Scientist: The starting design is a 66-residue minibinder against Peptidase E from Arcticibacterium luteifluviistationis.

Target sequence: MILCKHSSKMKIGLRYIYVLMTLGLISFGFAKHDFHTSLTEMKFNPSSNSFEITMRVFTDDFQRAIEESSGKTSVILSDEEFEPFIKKYIRKHFAFVKGKDVKFAHYLGIEAEPDASWIYLELPYSKELESYSILNTVLMELFDDQNNLLNVLKNDARHTLIFAKDSKLQSFPL

Starting binder: REFIERIRAENPPERRAMRRFFRLLKENRRKLSPSSREALLELLAYFSSRGDYERAEEFLRRIFSR

The predicted pose of the binder on its target:
Amino acid sequence: MILCKHSSKMKIGLRYIYVLMTLGLISFGFAKHDFHTSLTEMKFNPSSNSFEITMRVFTDDFQRAIEESSGKTSVILSDEEFEPFIKKYIRKHFAFVKGKDVKFAHYLGIEAEPDASWIYLELPYSKELESYSILNTVLMELFDDQNNLLNVLKNDARHTLIFAKDSKLQSFPL
Amino acid sequence: REFIERIRAENPPERRAMRRFFRLLKENRRKLSPSSREALLELLAYFSSRGDYERAEEFLRRIFSR
């Protein structure tokens, strides 16, 4: 069923009408599937001349990733014992690359809540950074259907990238 | 450290909305078909590209509250 409305908002949202119809069918749909996603915001702060980065992951997914990459069991993400393993994991799975040049965001900390964890990073900005590509493979070693959304915000420009196993590397969108 | 402390002290509306959104997703993540996951991802991308996590949460609550 196609919902059609005569408003200016509907001119930009016909694709989203199909999205809403599909989501409505979930109430009558009958398969159980995990949803594997993360959401990262990179917001430029002119006062520090850096991107402030908040990466949001499901806590149980990320806990498993740290356990498997470190060989440790019973990982507690907020415990400082595990910080080196979290830092190493982030550097491996989230980086900025240009040919042989690699830049890494600086790890600042994690807030692990029962449902989601918030990973805080900071990336110094220079104009050269805009010629880099972004590598994002967070949790893709565990889940073939992982999708990592990234929003990059600078001044009034706002760009969204979606990383998946077939699109791990994408141009910086600025 | 200033970045994290600012976020905690301000507790901005989008941070609160995103926390609720992830909680709702976690509680219902096993109820989605493959096609519904694709649609939800496009919805999240659409609203997040506009910074409108509150509207994304509202739609998700409607879907799962039936």

How does it sit?

Colleague: All structures and binding effects here come from computation, not measurement. The binder has four helices. Helix 1 lies against target Leu108 and Tyr120, while helix 2 covers target Leu39, Arg56 and Phe58 and points arginines at nearby acidic residues. The following loop pairs its backbone with target His33 and Phe35. Helix 3 runs past target Phe35 and Leu149, and helix 4 reaches target Leu39 and Glu41.

Scientist: What does Leu41→Met do in binder helix 3?

Colleague: The leucine touches target Asn147, Leu149 and Ile162. The predicted effect is neutral, so the starting design remains the template, the best design so far. Methionine keeps Asn147 and trades the other two for target Phe35, apparently an even exchange.

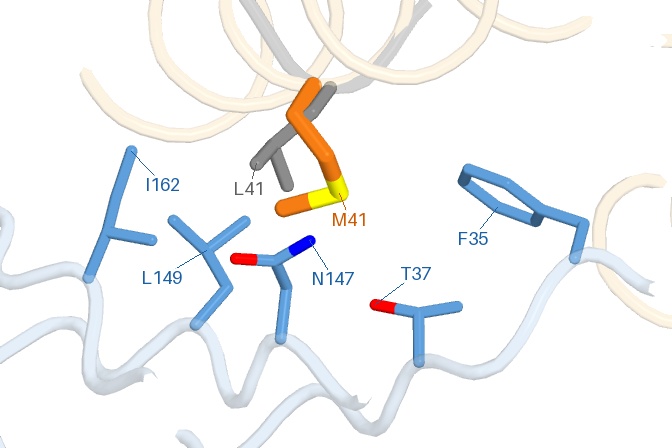
Leu41→Met near target Phe35, Asn147 and Leu149, with the old side chain gray, the new one orange and target residues blue. In every panel, a dashed line is a polar contact in that particular model; the description keeps to bonds found in a majority of the models.

Scientist: And Arg29→Asn, in the binder's loop?

Colleague: Arg29 contacts target Phe35 and Phe58 and forms salt bridges with target Asp60 and Asp61. Predicted binding hardly moves, and the template stays. Asparagine loses the bridges but still hydrogen-bonds to the Phe35 backbone, suggesting those charge pairs are dispensable.

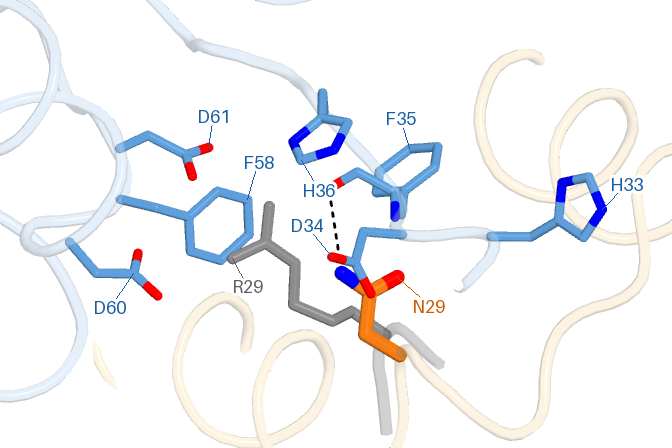
Arg29→Asn with target Phe35, Phe58, Asp60 and Asp61.

Scientist: What about Arg50→His in helix 3?

Colleague: Arg50 only grazes target Arg158. The variant is predicted to bind about as well, and is not kept. Histidine finds no lasting partner, so this position probably contributes little.

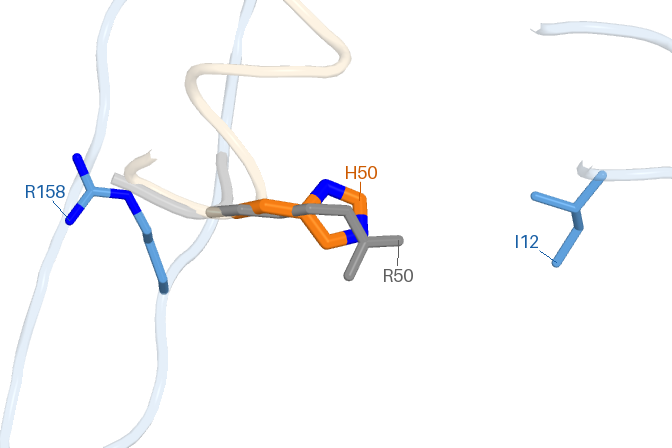
Arg50→His with target Ile12 and Arg158.

Scientist: How does Ile7→Tyr fare in helix 1?

Colleague: Ile7 scarcely reaches target Tyr120. The predicted effect is positive, and this becomes the template. Tyrosine lies against target Thr54, Trp118 and Tyr120 and hydrogen-bonds to target Arg56. The larger ring likely fills space that isoleucine leaves empty, with a hydroxyl suited to the polar edge of this aromatic patch.

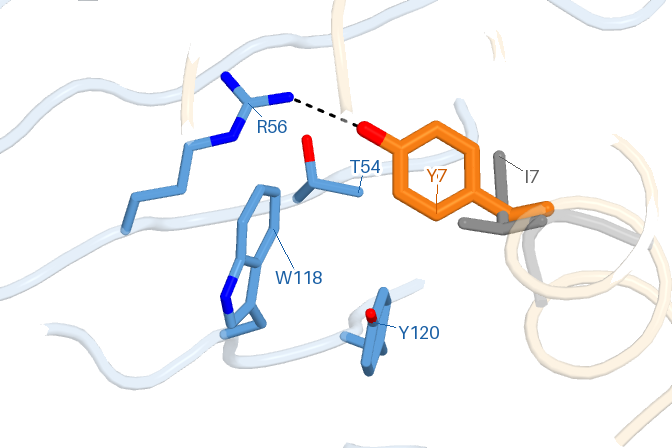
Ile7→Tyr with target Thr54, Arg56, Trp118 and Tyr120.

Scientist: Suppose Phe22→Trp in helix 2 comes with Tyr53→Trp in helix 4?

Colleague: Phe22 rests on target Leu39, Arg56, Val57, Phe58 and Ala116, while Tyr53 hydrogen-bonds to target Glu41, Asn151 and Arg158. This design is predicted to bind more tightly, and both edits enter the template. Trp22 extends to target Thr37 and Ser38, and Trp53 exchanges the hydrogen bonds for contact with Leu39. Broader coverage of the target's strands may explain the gain, but neither edit can be credited alone.

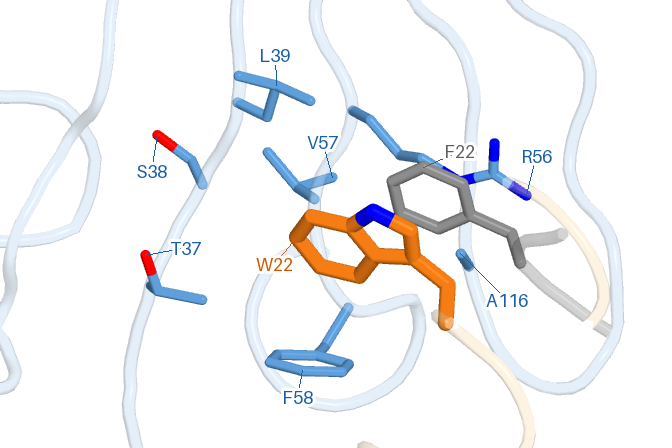
Phe22→Trp with target Thr37, Ser38, Leu39, Arg56 and Phe58.

Scientist: What happens with Arg19→Leu in helix 2?

Colleague: Arg19 forms a salt bridge with target Glu113 and leans on target Trp118, though it sits near the like charge of target Arg56. The predicted effect is strongly negative, so arginine stays. Leucine retains only Trp118. The lost bridge seems to matter more than any relief from repulsion.

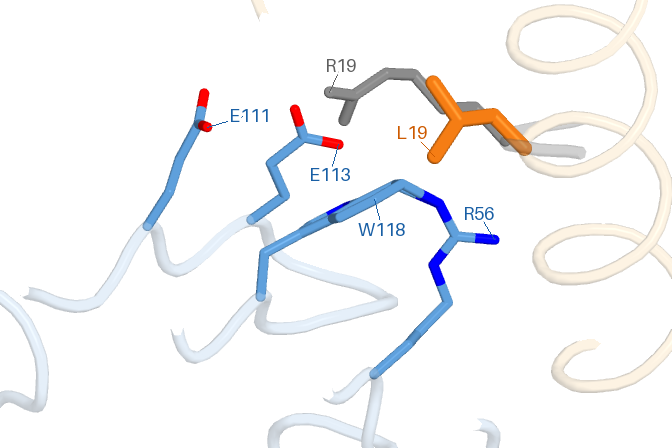
Arg19→Leu with target Arg56, Glu111, Glu113 and Trp118.

Scientist: And Leu40→Phe together with Leu44→Asn, in helix 3?

Colleague: Leu40 touches target Phe35, and Leu44 touches target Thr37 and Leu149. The variant is predicted to bind far more weakly and is dropped. Phe40 still meets Phe35, Asn44 hydrogen-bonds to Thr37 but leaves Leu149, and the binder shifts position. Either extra bulk or a polar amide in a greasy patch could be responsible.

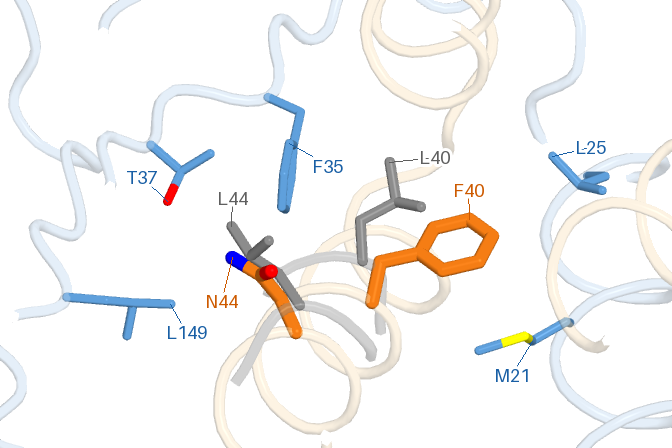
Leu40→Phe and Leu44→Asn with target Phe35, Thr37 and Leu149.

Scientist: What does Ser36→Asp do, earlier in that helix?

Colleague: Ser36 just brushes target Leu25. Here the predicted effect is negative, and serine remains. Aspartate makes no stable contact, and binder Leu32 loses its backbone hydrogen bond to target His33. A charge beside a hydrophobic stretch of the target may unsettle the neighboring binder loop.

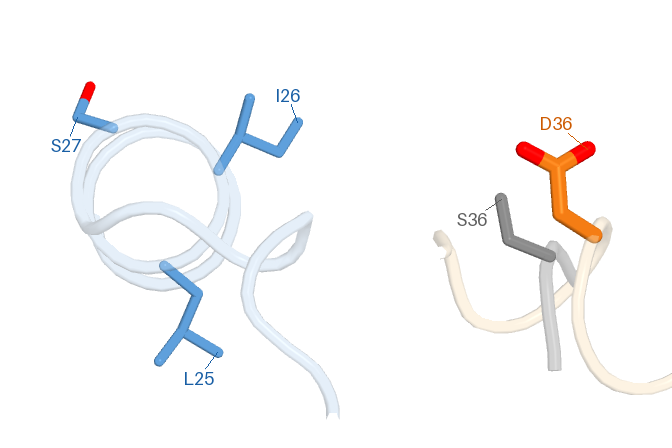
Ser36→Asp with target Leu25, Ile26 and Ser27.

Scientist: And nearby Glu38→Asp?

Colleague: Glu38 has only a glancing contact with target Tyr16. The design is predicted to bind more weakly, leaving the template unchanged. Aspartate has no regular partner, so direct contacts don't explain this. Its poorer fit in helices might contribute.

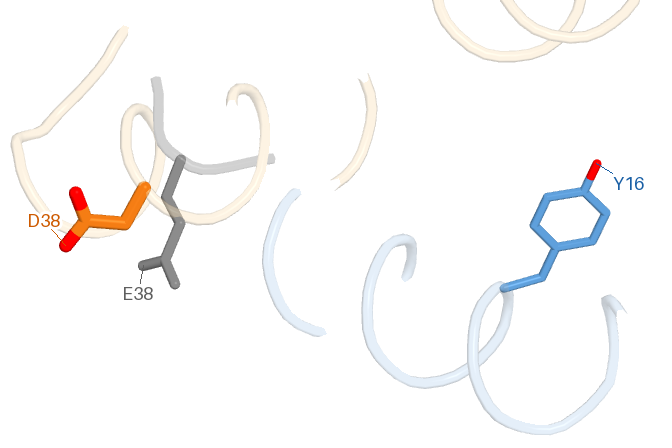
Glu38→Asp with target Tyr16.

Scientist: What comes of Arg6→Gly in helix 1?

Colleague: Arg6 forms a salt bridge with target Glu52. A large negative effect is predicted, and the edit is discarded. Glycine has no side chain to reach the target, and its flexibility may also loosen the helix.

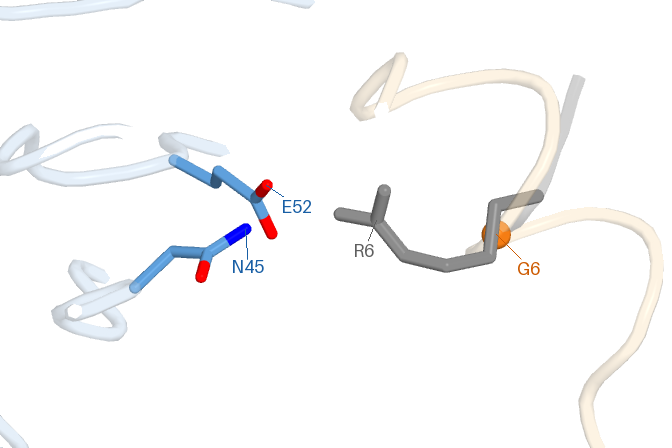
Arg6→Gly with target Asn45 and Glu52.

Scientist: How about Lys26→Ala in helix 2?

Colleague: Lys26 lies against target Phe58 and Asp115 and pairs with target Asp60. The variant is predicted to bind more tightly and becomes the template. Alanine gives up the salt bridge but keeps the other contacts. Meanwhile, binder Met18 gains target Leu39 and Glu41, and binder Arg19 gains a bridge to target Glu111. A small side chain may let helix 2 settle better, even though helix 1 sheds some contacts.

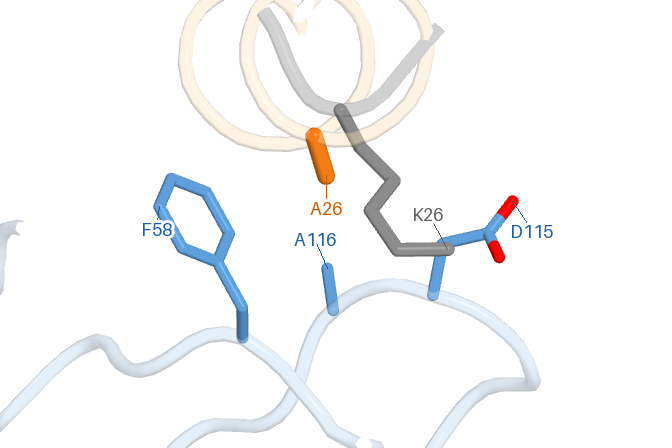
Lys26→Ala with target Phe58, Asp115 and Ala116, the old binder overlaid on the new pose.

Scientist: What does Lys31→Asn do in the loop?

Colleague: Lys31 makes a backbone hydrogen bond with target Asp34. Predicted binding is essentially unchanged, so lysine stays. Asparagine preserves that bond and also touches target Lys32. A backbone interaction can plausibly tolerate this change of side chain.

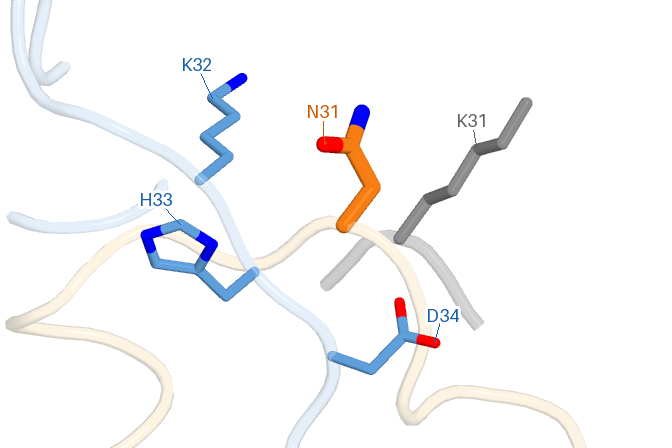
Lys31→Asn with target Lys32, His33 and Asp34.

Scientist: And the trial combining Glu27→Arg in helix 2 with Ser36→Gln in helix 3?

Colleague: Glu27 skims target Asp115, and Ser36 has no consistent partner in this template. The predicted effect is neutral, and neither is adopted. Arg27 still only skims Asp115, while Gln36 reaches target Met21 and Gly24. These peripheral contacts seem to add little, unless the edits offset each other.

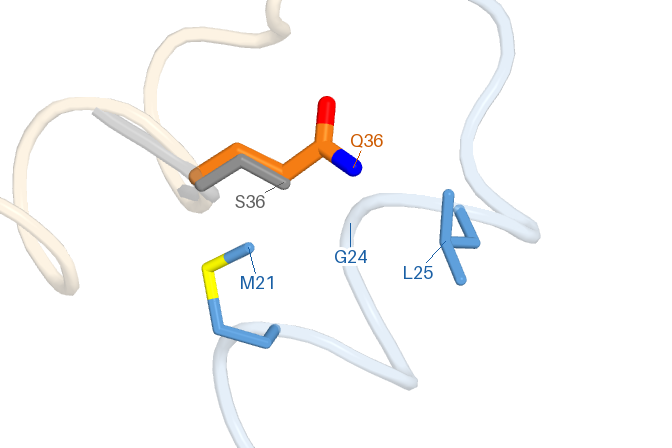
Ser36→Gln with target Met21, Gly24 and Leu25, the old binder overlaid on the new pose.

Scientist: What about Leu40→Val in helix 3?

Colleague: Leu40 sits against target Phe35. With valine the design is predicted to bind more weakly, so leucine is retained. Valine still touches Phe35, but the backbone pairing between that residue and binder Arg29 disappears. Shorter and branched near the backbone, valine may suit both the ring and the helix less well.

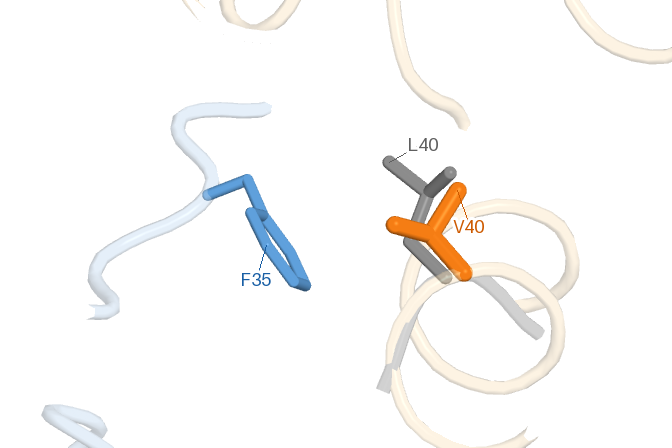
Leu40→Val with target Phe35.

Scientist: How does Trp22→Tyr turn out in helix 2?

Colleague: Trp22 spans target Thr37 to Leu39, Arg56 to Phe58, Ala116 and Trp118, and hydrogen-bonds to the target's Val57 backbone. The predicted effect is strongly negative, and tryptophan stays. Tyrosine bonds to the backbones of Thr37 and Arg56 but loses Ser38 and Trp118, and the binder moves. The new hydrogen bonds apparently cannot replace the broad indole surface.

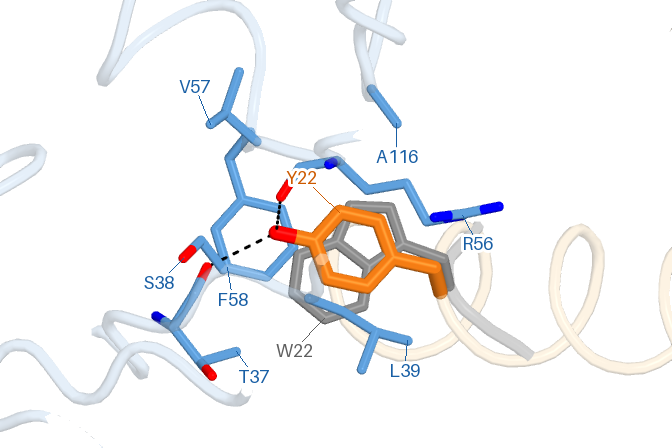
Trp22→Tyr with target Thr37, Leu39, Arg56 and Phe58, the old binder overlaid on the new pose.

Scientist: And Met18→Trp, a turn earlier?

Colleague: Met18 touches target Leu39, Glu41 and Arg56. A negative effect is predicted, so the template keeps methionine. Tryptophan meets the same residues, which leaves the cause unclear. A flexible chain may simply fit here better than a rigid ring.

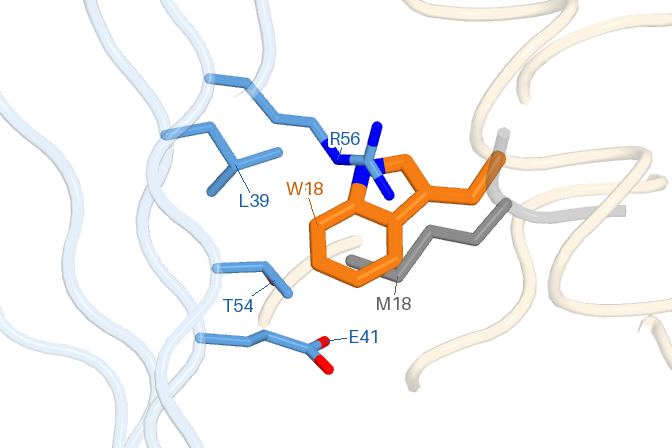
Met18→Trp with target Leu39, Glu41 and Arg56.

Scientist: What if Arg6→Ala in helix 1 is paired with Lys31→Arg in the loop?

Colleague: Arg6 bridges to target Glu52, and Lys31 has its backbone bond to target Asp34. This combination is predicted to bind more weakly and is set aside. Both interactions vanish, with Ala6 out of steady contact and Arg31 merely grazing target Ile26. The earlier glycine result makes the lost bridge a suspect, but this trial cannot separate the edits.

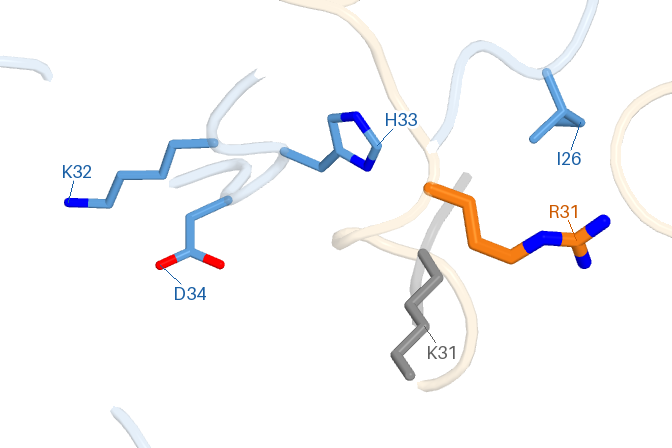
Lys31→Arg with target Ile26, Lys32, His33 and Asp34.

Scientist: What about Arg30→Lys in the loop with Ser48→Tyr in helix 3?

Colleague: Arg30 forms salt bridges with target Asp34 and Asp60, and Ser48 makes backbone hydrogen bonds with target Arg158 and Thr160. The predicted effect is negative and large, so neither carries forward. Lys30 still touches Asp34 but bridges only to Asp60. Tyr48 leaves serine's partners for new ones, including target Leu39, Leu149 and Asn151, and the binder loop loses backbone bonds. The bulky ring may disturb the fit, or lysine may hold the loop less well.

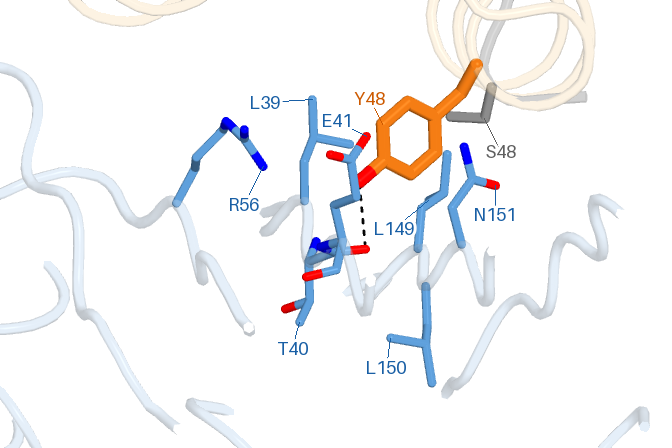
Ser48→Tyr with target Leu39, Glu41, Leu149 and Asn151.

Scientist: And Arg23→Gln in helix 2?

Colleague: Arg23 pairs with target Glu113 and rests on target Trp118. The variant is predicted to bind more weakly, and arginine stays. Glutamine offers Glu113 only a neutral hydrogen bond and loses Trp118, suggesting that charge and reach both help here.

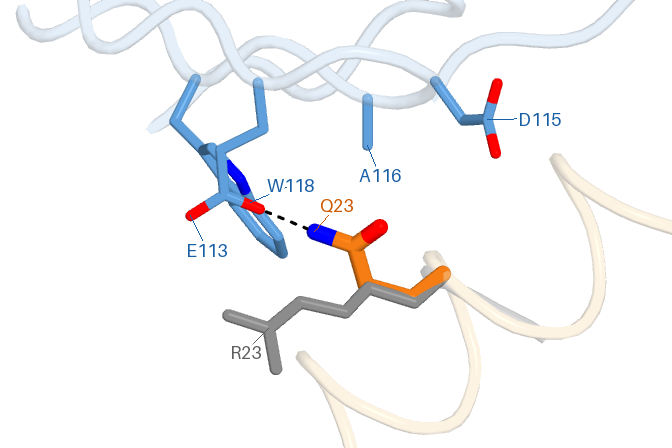
Arg23→Gln with target Glu113, Asp115 and Trp118, the old binder overlaid on the new pose.

Scientist: Which design is best overall?

Colleague: The template carrying Ile7→Tyr, Phe22→Trp, Lys26→Ala and Tyr53→Trp. It is predicted to bind far more tightly than the start, and its interface is modelled with confidence.

Final binder: REFIERYRAENPPERRAMRRFWRLLAENRRKLSPSSREALLELLAYFSSRGDWERAEEFLRRIFSR

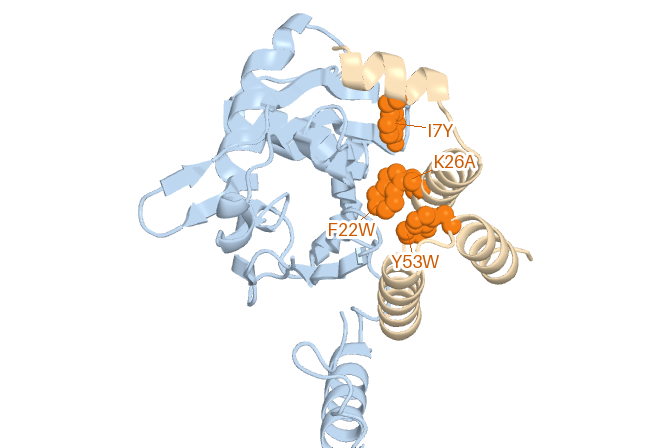
The whole final complex, with the target pale blue, the binder pale orange and side chains that differ from the start as orange spheres.

Scientist: So what does this target want from a binder?

Colleague: The predictions favor aromatic coverage of its strands: tryptophan at binder position 22, over target Leu39, Arg56 and Phe58, and tyrosine at position 7, beside target Tyr120. Binder Trp53 also touches Leu39, though its own contribution is unresolved. Around that core they favor arginines at binder positions 6, 19 and 23, the first facing target Glu52 and the others target Glu113 and Trp118. Salt bridges are not equally useful, since those of binder Arg29 appear dispensable and position 26 does better with a small alanine.

Elsewhere on the binder, the predictions favor methionine over tryptophan at 18, leucine at 40 against target Phe35, and probably a loop whose backbone stays paired with target His33 to Phe35. Binder Leu44, Arg30 and Ser48 seem worth keeping, on evidence from paired edits only. The changes to avoid are removing the charge at 6, 19 or 23, shrinking the side chain at 22 or 40, and placing aspartate at 36 or 38.